The target was bacterial D-aminoacyl-tRNA deacylase.

Target sequence: MKALVQRVSEASVTVEAESYHAAIGPGLCVLLGVEQGDTSEDAAWIAGKLARLRIFRDDEDRMNRSVQDISGEILLISQFTLAGDCRKGNRPSFVRAAPPELGAPLYEEVASHLREKYALPVKMGRFGAMMQVALINDGPVTLMVERTPGS

Starting minibinder sequence: MSFKEKGEKLYELFVKFLESQGKKVKMLNGVPIEYQDEDGNRIKEFSVMFSANGEIIYFVLTQNQEGNYTLQIESKDFELIIKAKSLEVN

All structures and binding outcomes here were computed predictions, and none was measured in an experiment.

## Candidate 1: M27I/S86N

M27I/S86N left predicted affinity about the same. In the binder's first strand, isoleucine lay against target A129 and M130 as methionine had, while loop position 86 had no lasting target contact with either side chain. Neither mutation was kept.

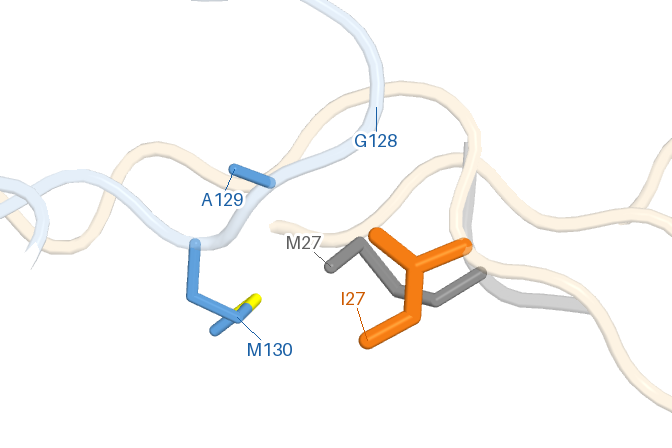
M27I near target G128, A129 and M130, with the old side chain gray, the new one orange and target residues blue. The close-ups each come from a single predicted structure, whose polar contacts are dashed; the text counts only contacts that most of the models share.

## Candidate 2: L28K

With L28K, the design was expected to be a weaker binder. This first-strand position still touched target P100 and kept its backbone hydrogen bond with G128, but neighboring binder N29 lost its bond to the backbone of target S78. A charged side chain may have suited the nonpolar proline ring less well. Leucine stayed.

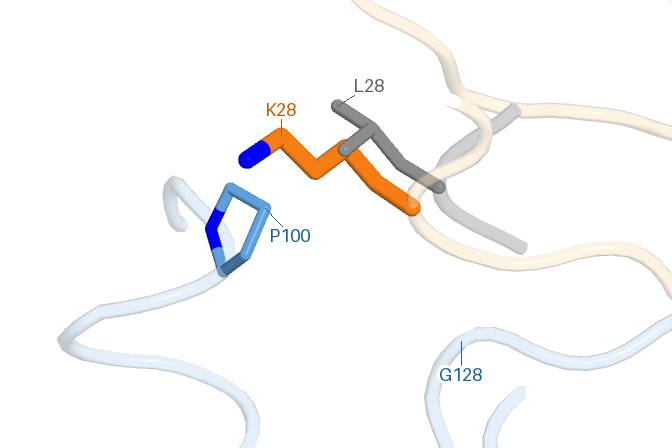
L28K beside target P100 and G128.

## Candidate 3: M49R/E74Q

The modelled interface was no better or worse with M49R/E74Q. In strand 2, arginine preserved methionine's contacts with target F80 and P100 and added a hydrogen bond to the A98 backbone. In strand 4, glutamine still bonded to the target F94 backbone but gave up the S93 hydrogen bond and the V95 contact. Other contacts slipped too, including binder L28 against target P100. Gains and losses may have cancelled, and the pair was dropped.

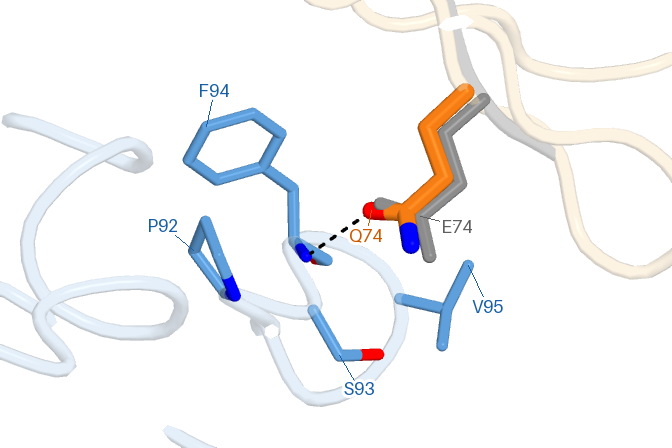
E74Q alongside target P92, S93, F94 and V95.

## Candidate 4: E45D/F46L/E74D

Predicted affinity was lower for E45D/F46L/E74D. Binder E45, in strand 2, had hydrogen-bonded to target Q79 and T81, which aspartate hardly reached. Binder D74 kept the bond to the target F94 backbone but lost S93 and V95, while binder L46 still met target M130. Shortening the acids plausibly cost polar contacts, though no mutation could be blamed alone. The starting design remained the best so far.

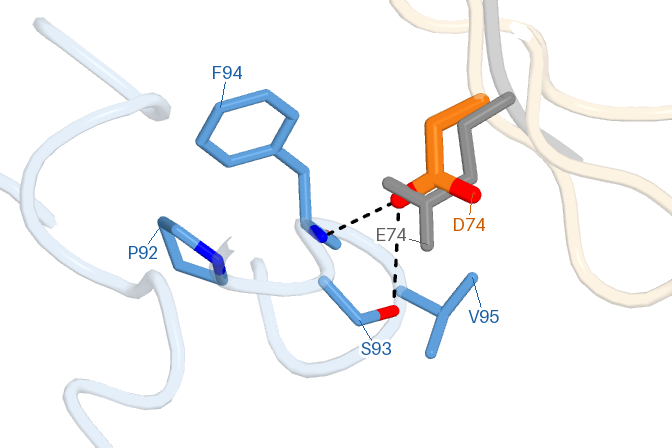
E74D next to the target loop from P92 to V95.

## Candidate 5: N29E

N29E made little difference to predicted affinity. The first-strand asparagine had bonded to the backbone of target S78. Glutamate lay against target S78 and F80, hydrogen-bonding to the former and to the backbone of the latter. The cost of partly burying a charge may have offset the added contacts, and the mutation was not adopted.

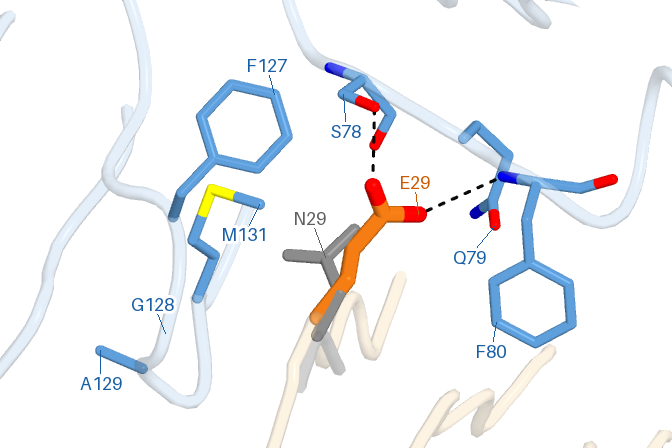
N29E among target residues including S78, F80 and F127.

## Candidate 6: K4N/I33W

The modelled interface deteriorated with K4N/I33W. In the binder's first helix, asparagine lost lysine's contact with target Q132. In strand 1, tryptophan kept isoleucine's contacts with target L31 and V133 and also reached Q6 and L135. However, binder Y35 and Q36 came away from target L4 and P140, respectively. The bulky ring may have disturbed its strand, or the lost helix contact may have mattered. Both mutations were discarded.

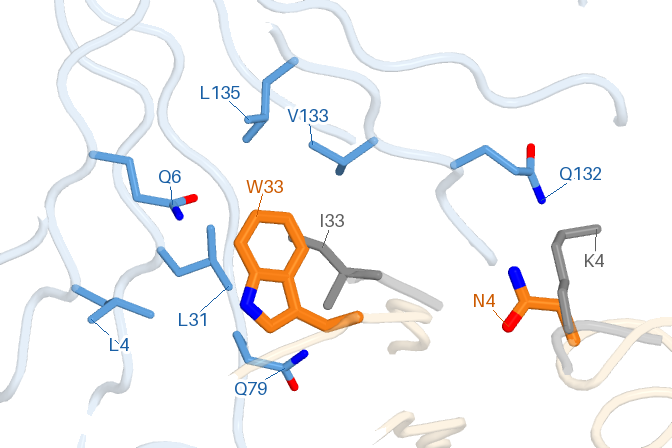
I33W and K4N with target residues including Q6, L31, Q132, V133 and L135.

## Candidate 7: Y35I/E38D/E79Y

The Y35I/E38D/E79Y candidate was expected to be a far weaker binder. Previously, Y35 in strand 1 had rested on target L4, the binder's loop residue E38 had engaged target L143 and M144, and E79 in strand 5 had formed a salt bridge with target R91. The variant could not be placed reliably on the target, so there were no new contacts to interpret. It was set aside.

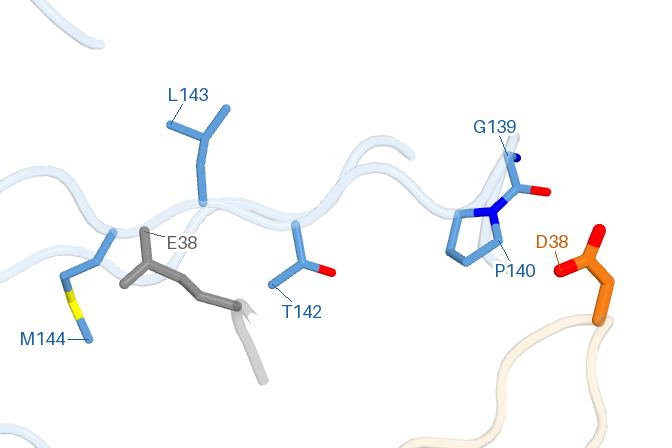
E38D, with the variant laid onto the earlier design's pose, near target T142, L143 and M144.

## Candidate 8: N29S/D39P

Predicted affinity was far lower with N29S/D39P. Binder N29 had bonded to the target S78 backbone, whereas loop residue D39 had no persistent partner on the target. The variant's binding position was too uncertain to explain the drop. Proline might have distorted the binder loop, but that could not be separated from the effect of serine. Neither was carried forward.

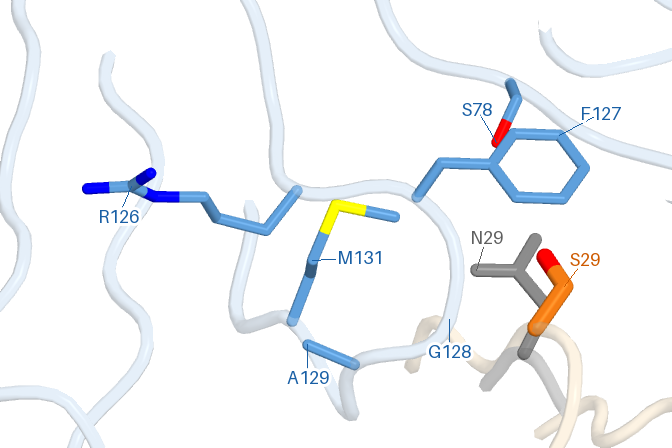
N29S with target residues including S78, F127 and G128.

## Candidate 9: V48F

V48F lowered predicted affinity. The strand 2 valine had only grazed target F80 and M130, and phenylalanine settled against M130. Meanwhile, binder G30 lost its backbone hydrogen bond with target A129, and binder Y58 lost contact with target A97. Making room for the ring probably shifted other parts of the interface, and valine was retained.

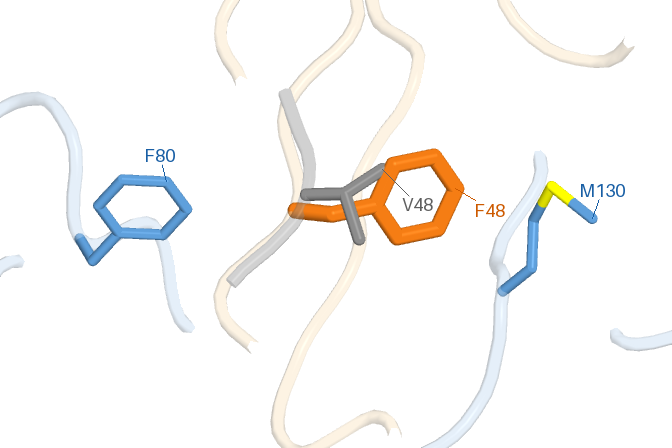
V48F near target F80 and M130.

## Candidate 10: L28V

With L28V, the design was expected to bind about as well as before. Valine kept the contact with target P100 and the backbone bond with G128 and added F127, although binder Y58 lost its bond to the target F94 backbone. Taken with L28K, this suggested that nonpolar character mattered more here than exact size. The starting design still stood.

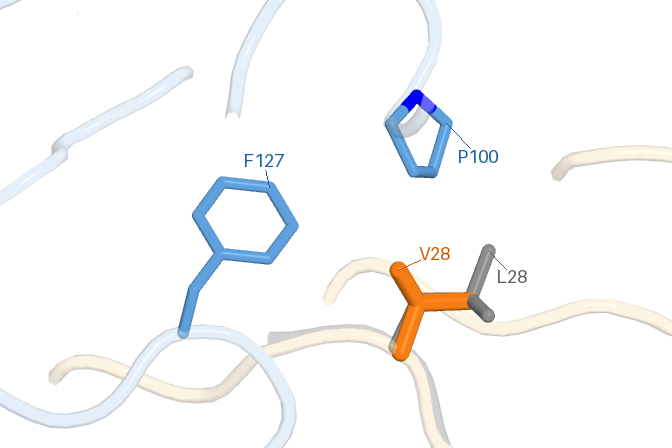
L28V beside target P100 and F127.

## Candidate 11: N29L

The modelled interface improved with N29L. Leucine traded asparagine's hydrogen bond to the target S78 backbone for packing against S78 and F127. A nonpolar side chain probably suited that aromatic neighbor, without the cost of stripping water from an amide or from the glutamate tried earlier. This became the best design so far.

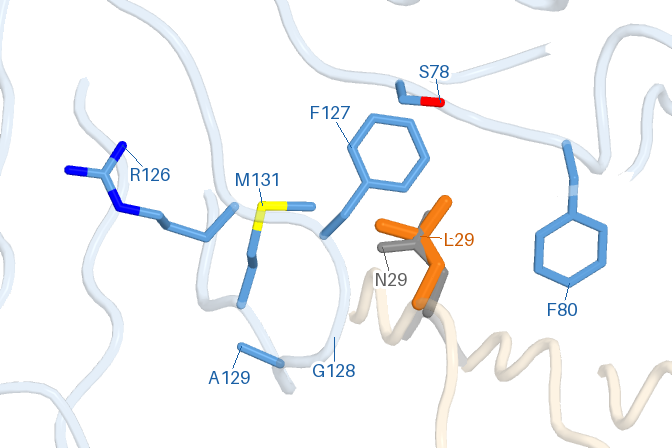
N29L among target residues including S78, F80 and F127.

## Candidate 12: D37P/E45D/F46W

Adding D37P/E45D/F46W to the N29L design made predicted affinity much lower. Position 37, in strand 1, only brushed the target before and after. Binder D45 kept the hydrogen bond to target T81 but not Q79, and binder W46 still met target M130.

Elsewhere, the backbone bond with target G128 moved from binder L28 to G30, and binder M27 lost target A129. Proline or the larger ring may have displaced the first strand, but the cause was not isolated. All three mutations were dropped.

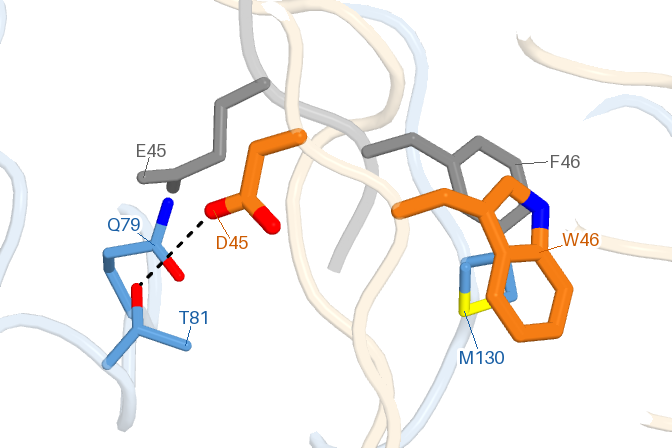
E45D and F46W with target Q79, T81 and M130.

## Candidate 13: M27I/E79S

M27I/E79S gave a design expected to be a stronger binder. Isoleucine kept target A129 but released M130, which binder V48 now contacted. Serine gave up the salt bridge with target R91 and scarcely reached it. These contacts did not readily explain the gain. M27I had been neutral alongside S86N, which hinted at a role for E79S, but the background had since changed. Both joined N29L in the best design so far.

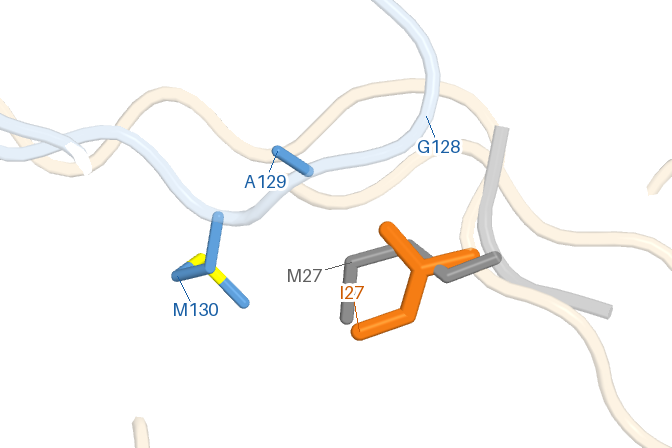
M27I next to target G128, A129 and M130.

## Candidate 14: G30K

With G30K, the modelled interface deteriorated sharply. The first-strand glycine had made backbone hydrogen bonds with target A129 and M131. Lysine kept the M131 bond and touched M130 but lost the A129 bond, and binder I27 and V31 lost packing against target A129 and M131, respectively. Such close backbone pairing probably left little room for a long side chain. Glycine stayed.

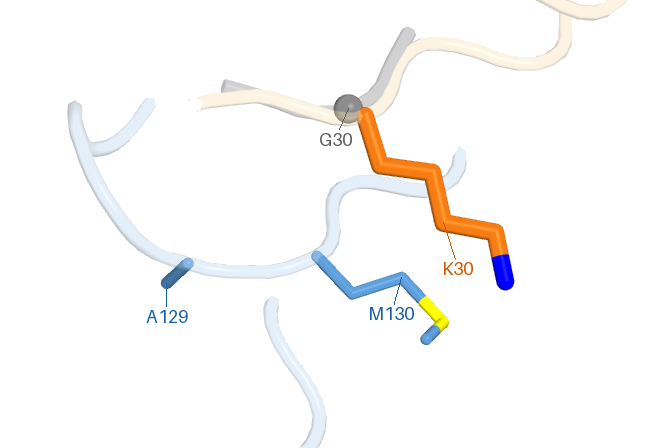
G30K beside target A129 and M130.

## Candidate 15: Q36S/E45D/V60H

Predicted affinity was essentially unchanged by Q36S/E45D/V60H. In strand 1, serine kept target P140 and T142, while a backbone hydrogen bond switched from target Q6 to N137. In strand 3, histidine retained valine's contacts with target T81 and F94 but not F80. Binder D45 lost the bonds to target Q79 and T81, so these were either dispensable or offset by new packing, such as binder I33 against target L135. The set was not kept.

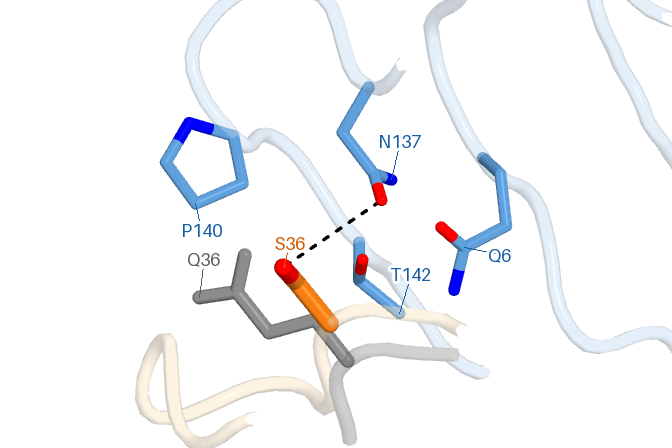
Q36S with target Q6, N137, P140 and T142.

## Candidate 16: P32N/V60T/S75L

Predicted affinity was higher with P32N/V60T/S75L. In strand 1, proline had rested on target M130. Asparagine instead formed backbone hydrogen bonds with target M131 and V133, and both touched and hydrogen-bonded to Q132. Binder T60 only skimmed target F80, T81 and F94, where valine had packed, and position 75 in strand 4 stayed marginal to target V95.

Proline lacks a backbone NH, so replacing it plausibly extended the strand pairing, although P32N was never tested alone. All three mutations were kept.

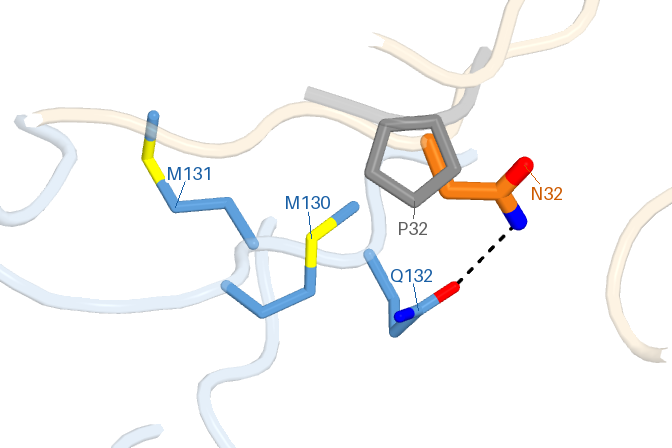
P32N alongside target M130, M131 and Q132.

## The final design and what the predictions favored

Candidate 16 was the best overall. It carried M27I/N29L/P32N/V60T/S75L/E79S, had a confidently modelled interface and was expected to be a far stronger binder than the start.

Final sequence: MSFKEKGEKLYELFVKFLESQGKKVKILLGVNIEYQDEDGNRIKEFSVMFSANGEIIYFTLTQNQEGNYTLQIELKDFSLIIKAKSLEVN

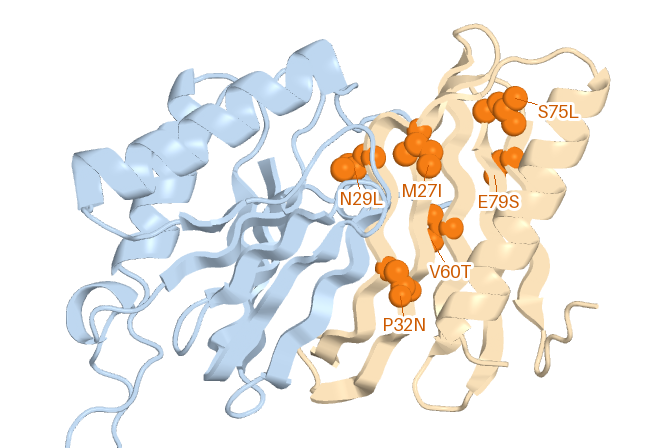
The whole final complex, with the target pale blue, the binder pale orange and side chains that differ from the start as orange spheres.

Above all, the predictions favored a first strand that paired its backbone with target G128 to V133, with glycine at binder position 30 and, probably, a backbone NH at 32. Moderately sized nonpolar side chains suited the positions around them: leucine or valine at 28 against target P100, leucine at 29 against target S78 and F127, and isoleucine at 33 against target L31, V133 and L135. Binder Y35, Q36 and E38 extended the interface to target L4 and the stretch from P140 to M144.

On the other strands, the favored design covered target F80 with the large side chains of binder M49 and Y58. Polar binder residues supplied hydrogen bonds: E45 and S47 to target Q79, and Q72 and E74 to the target loop from P92 to F94. A salt bridge to target R91 was not required, and binder S79 hydrogen-bonded to it in the final model.

The predictions argued against lysine at binder positions 28 and 30 and phenylalanine at 48. Tryptophan at 33 or 46, proline at 37 or 39 and aspartate at 38 or 74 were also suspect, though tested only in combinations. Extra side-chain contact did not raise predicted affinity when it came at the expense of the first strand's backbone pairing.